The surface our binder covers is a helix edged with leucines, a methionine and a proline, together with the strands and loops beside it. It belongs to a polyketide cyclase/dehydrase/lipid transport protein from Microbacteriaceae. Nothing here is measured: every structure and every effect on binding comes from a computer prediction.

Here is the target: MTATVETIGQLLRAENHVIIDRDADAVFDFVADGMNNALWRPAVRSIALERGGDGQVGAIYRQILIGPGRRDIAGDYEITEATRPQELRFRVLAGPVRPRGRYSITARPGGTCVLSFALEVEPRGMARLLRPLVSRTMRDEVGQLWRLKAVVEGDPT

And here is the starting binder, a minibinder of three helices: SKEEAVDAAAHRILDFLSNGGSTDSEDFRRLLRALVRAVRRVIGGRPSDEEIAEFIEDLLAYLQ

Co-folded model of the target and the binder:
């Protein structure tokens, strides 16, 4: 699975996809529950629902990431769209780069689906000077999607 | 240009990490200081060098 990054004017967009041997409903429920982020994203130190209902529009997750030197870094986000099982959107509320994200799920025969994950941002402030780092960070973030596949399918990661 | 120096320093950090370099290493700290200096030359004034370093480190957290 190969993550890609592209530039559209000032916008950076990263995307990736995986085929998952599970029903689209199960995959949607997995990504919509922010508590599951800690199962497949190694950088998540802790995450908790701060406001709203799990997986629902308006839900805000308080997320703490492990940074260099093991420092805590805020990564809070809000769910902005949830159309089960096809689409989940969120916006990052904290941190140095605050992209918007989208999970898209297309059902396939035999109880499988395609999960697509995209991140988009127009870097501002100091991040504008650091576009190579921003681009790579986004690429690597969506590039971890294989870990999500492994966890959902019951494989160790 | 000053912007090109920032890009070059950024790519050195990315190359270091791509080759298995650790953010806990002395080599990483040297590369980070070099990038901070390059950014300083572009922006002048605020924020402080420590704040620039923290921003870069926060950004790099997503690469782990």

Substitutions are always in the binder. Each design is built on the best so far, which we call the reference, and is compared with it.

We begin with V6->K/S18->Y/E54->W, which is predicted to impair binding severely. In the reference, V6 rests on target L129, S18 hydrogen-bonds to target R136, and E54 pairs with target R71. The variant has no reliable pose, so we cannot tell which change matters.

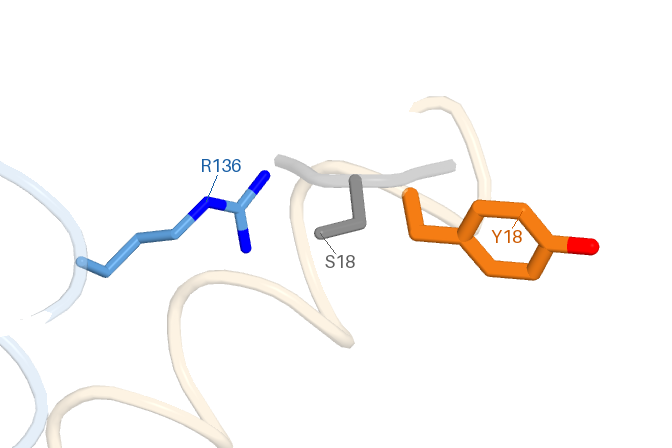
S18->Y near target R136, overlaid on the reference pose; in close-ups, old side chains are gray, new ones orange and target residues blue. These views use one predicted model apiece and draw its polar contacts as dashes; a bond that most other predictions lack is treated as absent in the text.

With T23->S/Q64->S, predicted binding hardly moves. Both loop residues only graze the target around P68. S23 still does, while S64 loses steady contact, so little seems to be at stake.

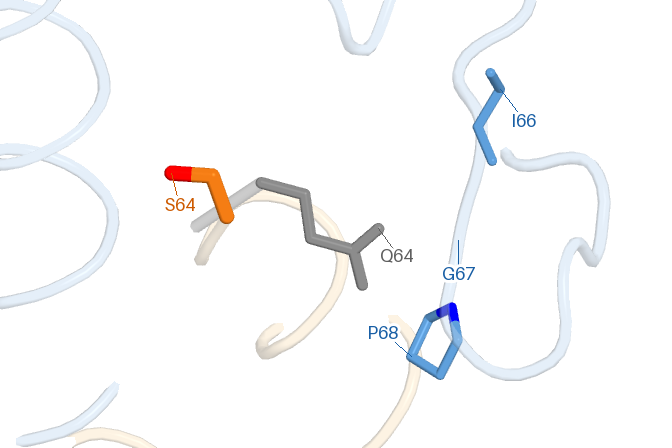
Q64->S with target I66, G67 and P68.

A10->M/D58->F is predicted to impair binding sharply. In the first helix, M10 extends from target P132 to L130 and L133. In the third, F58 stays against target I73 and P96 but gives up the salt bridge to R71. Binder V6 and L59 each lose a contact, so the added bulk may disturb neighboring packing.

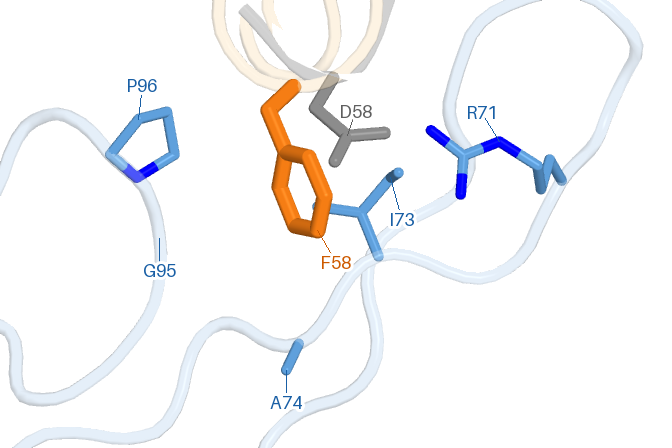
D58->F with target R71, I73 and P96.

Next, H11->R/A61->G leaves predicted binding about the same. Arginine leans on target P132 as histidine does, and glycine, like alanine, only brushes the target around G67.

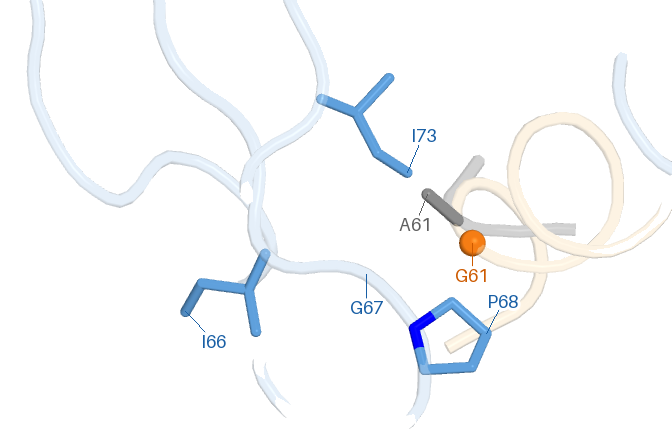
A61->G with target I66, G67, P68 and I73.

For A10->V/L14->W/D58->F, the prediction is greatly impaired binding. Reference A10 and L14 both meet target P132, with L14 also against L133 and R136, and the D58 salt bridge is removed again. All three side chains grow, but without a trustworthy pose, crowding is only a guess.

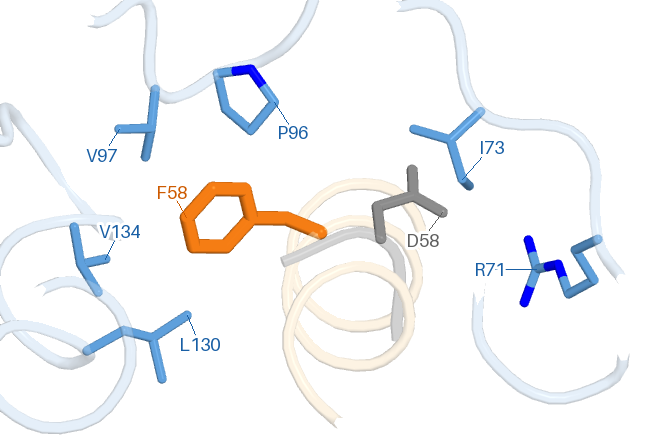
D58->F with target R71, I73, P96 and L130.

L14->F/T23->K is predicted to impair binding. F14 keeps the leucine's three partners, and K23 loses a faint touch on target P68. Farther off, the backbone hydrogen bond from binder L59 to target T137 disappears. Perhaps the ring shifts how the helices sit.

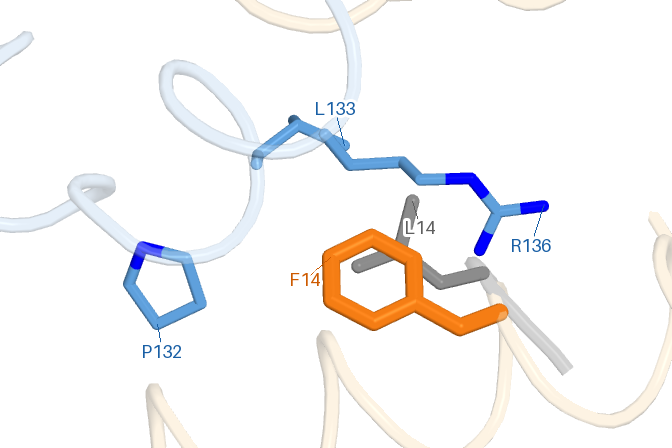
L14->F with target P132, L133 and R136.

Now take L60->K/Y62->H, predicted to impair binding heavily. Reference L60 covers target L133, and Y62 lies against target L65, P96 and T137. A charge beside that leucine is plausibly costly, though no dependable pose emerges to show it.

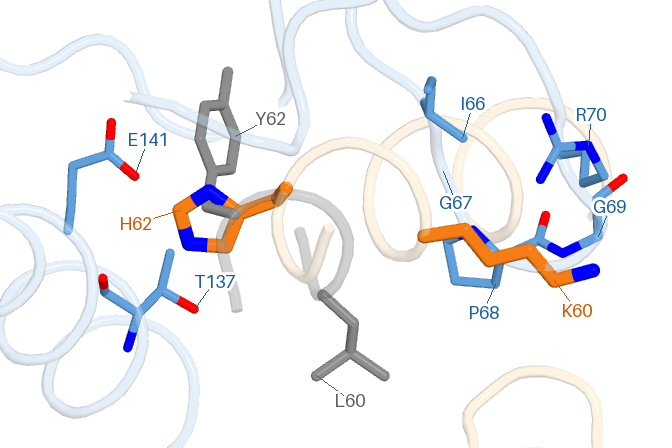
L60->K/Y62->H overlaid on the reference pose, with target I66, P68, T137 and E141.

Y62->P/L63->I is predicted to improve binding, and it becomes the reference. The binder's tail rearranges. P62 meets target A43 in place of the tyrosine's partners. Position 63 leaves target R136 and D140 to nestle against P99, T137, M138 and E141, its backbone hydrogen-bonding to R41 and E141. Binder Q64 also gains a backbone bond to target R41. Proline restricts the backbone and may steer the branched isoleucine into this largely nonpolar site, but the two share the credit.

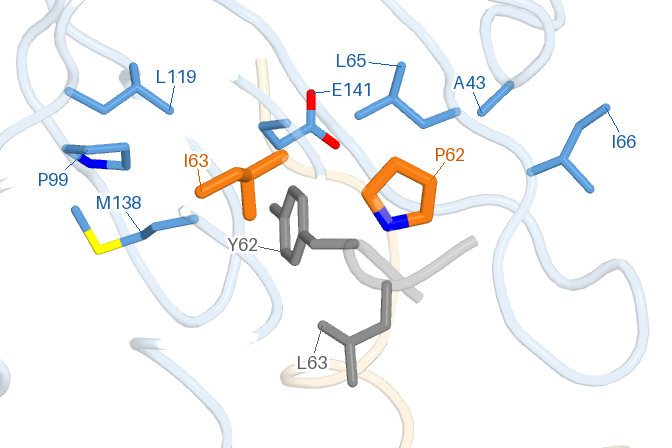
Y62->P/L63->I with target A43, P99, M138 and E141, the old binder overlaid on the new pose.

From there, L14->W/S18->R/Q64->T is predicted to impair binding markedly. W14 retains only target R136, losing P132 and L133, and R18 loses the serine's hydrogen bond to R136. T64 still bonds to target R41 and touches F90. Suspicion again falls on a large ring at 14, though it is not tested alone.

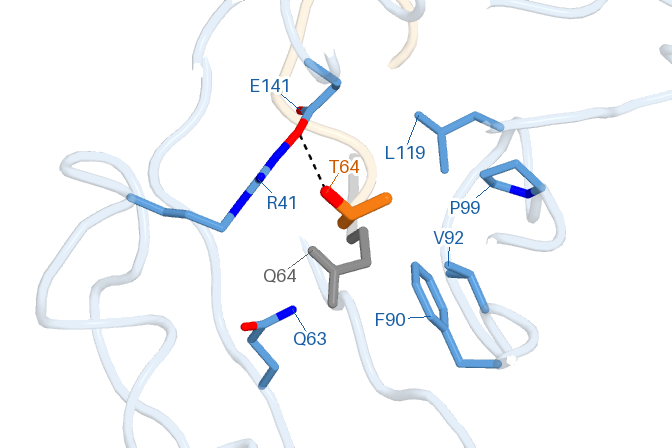
Q64->T with target R41, F90, L119 and E141.

H11->Q/S18->N/E57->N makes no real difference to predicted binding. Q11 lets go of target P132, N18 only skims R136, and N57 keeps the contact with P68. The hydrogen bond at 18 therefore looks dispensable.

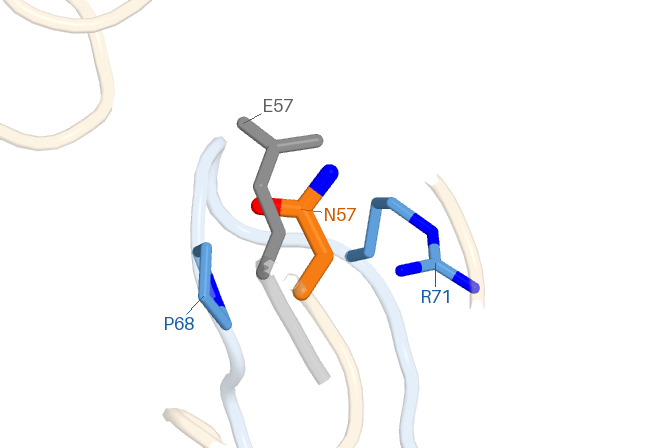
E57->N with target P68 and R71.

D58->T/P62->I is predicted to impair binding. T58 exchanges the salt bridge to target R71 for contacts with A127 and L130, while I62 moves from target A43 to L133 and T137. The whole pose shifts, taking binder L14 off target P132. Losing the proline's constraint may be the cause.

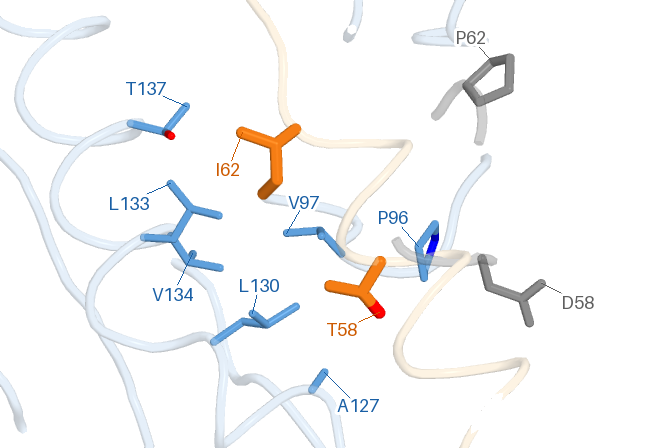
D58->T/P62->I with target P96, L130, L133 and T137, the old binder overlaid on the new pose.

With P47->A/F55->L/E57->L, binding is predicted to improve, and we carry all three forward. A47 keeps the loop's contact with target M126. In the third helix, L55 holds target P96, M126 and L130 while releasing A127, and L57 lies along R71 as well as P68. Leucine favors helices and can cover the nonpolar stem of an arginine. Binder L59 also trades target P96 for V97 and L133, so the benefit may come from a snugger shared fit.

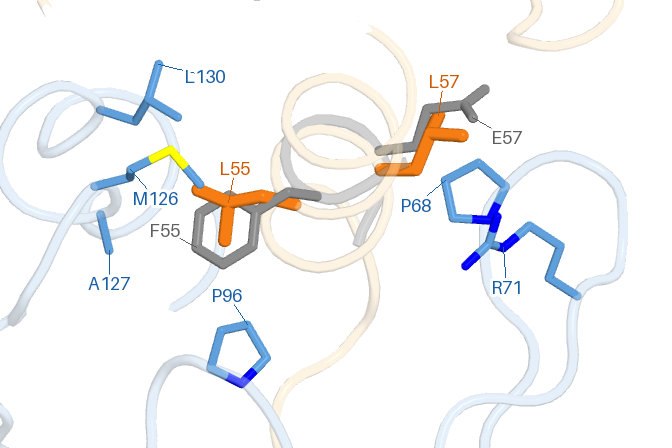
F55->L/E57->L with target P68, R71, P96, M126 and L130.

Predicted binding holds steady with T23->S/I43->V. Both shorter side chains keep their partners, target P68 and M126 respectively. S23 adds a hydrogen bond to the backbone of target G69, with no evident reward.

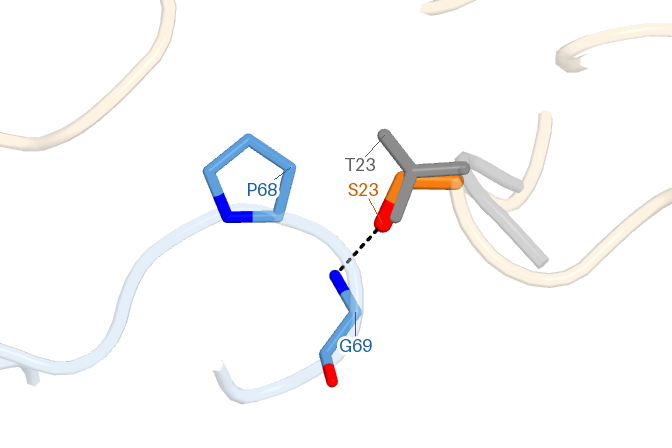
T23->S with target P68 and G69.

L55->M/L57->I/L59->Y is predicted to impair binding. M55 keeps only target M126, and I57 only P68. Y59 retains the leucine's nonpolar partners and adds target P96 and M126, but its hydrogen bond goes to A127, and the backbone bond to T137 is gone. The larger ring may gain its contacts at its neighbors' expense.

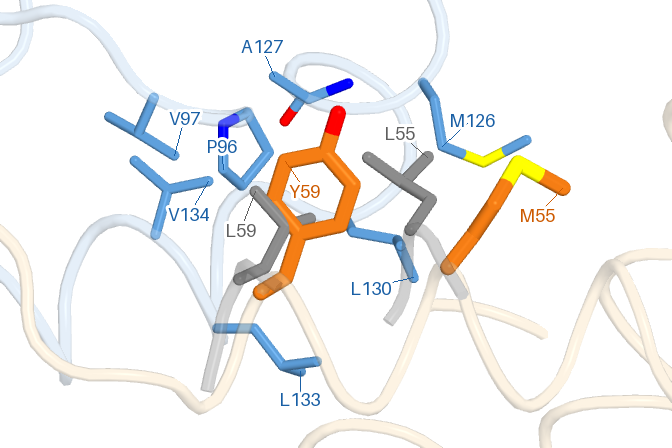
L55->M/L59->Y with target P96, M126, A127 and L130.

For V39->L/L59->N, we get a prediction of strongly impaired binding. In the second helix, L39 turns a light touch on target L129 and L130 into firm contact. N59, however, keeps only target L130 and V134, losing V97, A127, L133 and the bond to T137. A small polar amide probably serves this greasy hollow poorly.

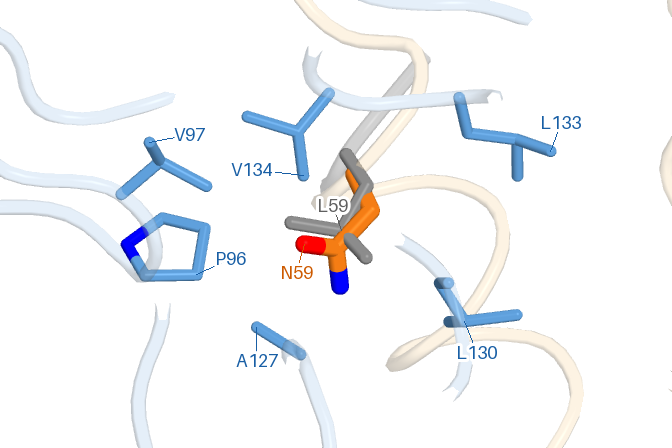
L59->N with target V97, L130, L133 and V134.

L17->Q/I52->A/I56->M is also predicted to impair binding substantially, although all three original residues hardly reach the target. Q17 still grazes target R136, A52 withdraws from M126, and M56 settles on L130. Binder L55 loses target L130, and L59 loses V97 and V134. The substituted residues may normally brace the binder's own core, but the contacts cannot establish that.

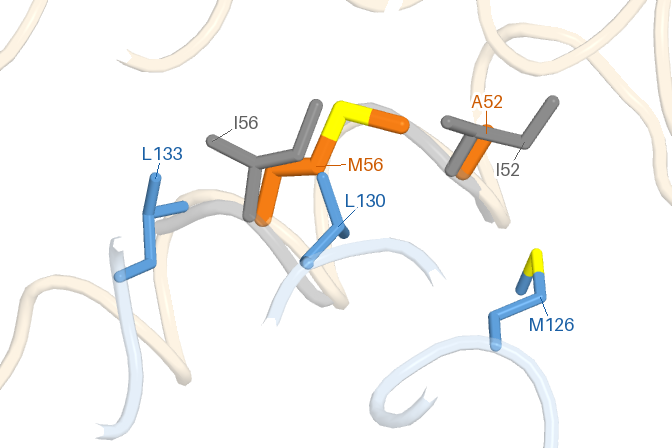
I52->A/I56->M with target M126, L130 and L133.

L35->V/D58->V/Q64->H is predicted to leave binding essentially unchanged. V35 loosens its hold on target L130, and H64 keeps the backbone bond to target R41 while lying against Y77 and F90. V58 stays on target P96 without the R71 salt bridge, so losing that bridge is unlikely to be the whole explanation for the earlier results at 58.

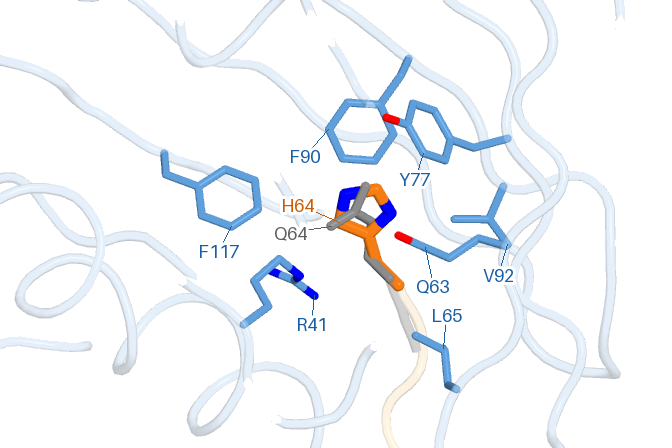
Q64->H with target R41, Y77 and F90.

L17->F/D24->G/L55->D is predicted to impair binding. F17 gains firmer contact with target R136, and G24 drops a marginal one with G69. D55 keeps target M126 but loses P96 and L130, as we might expect of a short, charged side chain on a nonpolar patch.

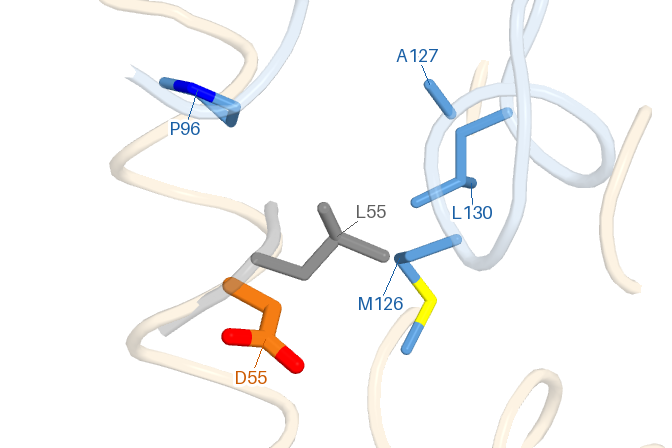
L55->D with target P96, M126 and L130.

V6->L/I52->L/Q64->R comes out about level in predicted binding. L6 eases off target L129, and L52 remains at the fringe of M126. R64 keeps the backbone bond to target R41, gains a salt bridge to E141 and hydrogen-bonds to Y103. It also brings a positive charge close to R41, which may cancel the benefit.

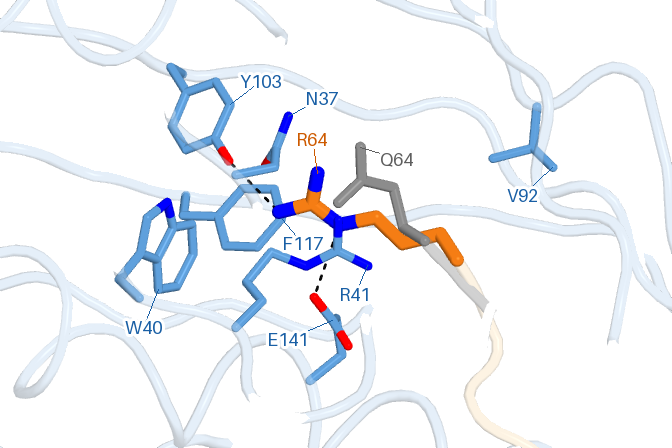
Q64->R with target R41, Y103, F117 and E141.

The best design thus carries P47->A/F55->L/E57->L/Y62->P/L63->I. Its modelled interface is confident, and it is predicted to improve binding greatly over the start.

Its sequence is: SKEEAVDAAAHRILDFLSNGGSTDSEDFRRLLRALVRAVRRVIGGRASDEEIAELILDLLAPIQ

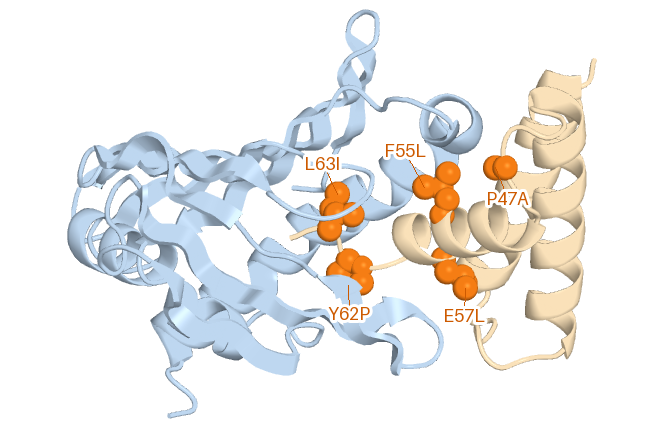
The final complex, with the target pale blue, the binder pale orange and side chains that differ from the start as orange spheres.

So what does this target want? Remembering that the substitutions always come in groups, the predictions favor medium-sized aliphatic side chains along the target helix. That means leucine at binder 14 against P132 and L133, at 55 against P96, M126 and L130, at 59 between V97, L130 and V134, and at 60 on L133. Leucine also suits 57, beside target P68 and R71.

In the tail, they favor proline at 62 with isoleucine at 63, reaching target P99 and M138. Position 64 offers its backbone to target R41 and accepts glutamine, histidine or arginine. Positions 11, 18 and 23 tolerate some variation, and the salt bridge at 58 appears optional.

The predictions argue against aromatic rings at 14, 58 and 59, against polar or charged side chains at 55, 59 and 60, and against changing L17, I52 and I56 together. Extra contacts alone are a poor guide: what the predictions favor is side chains that fit this surface together.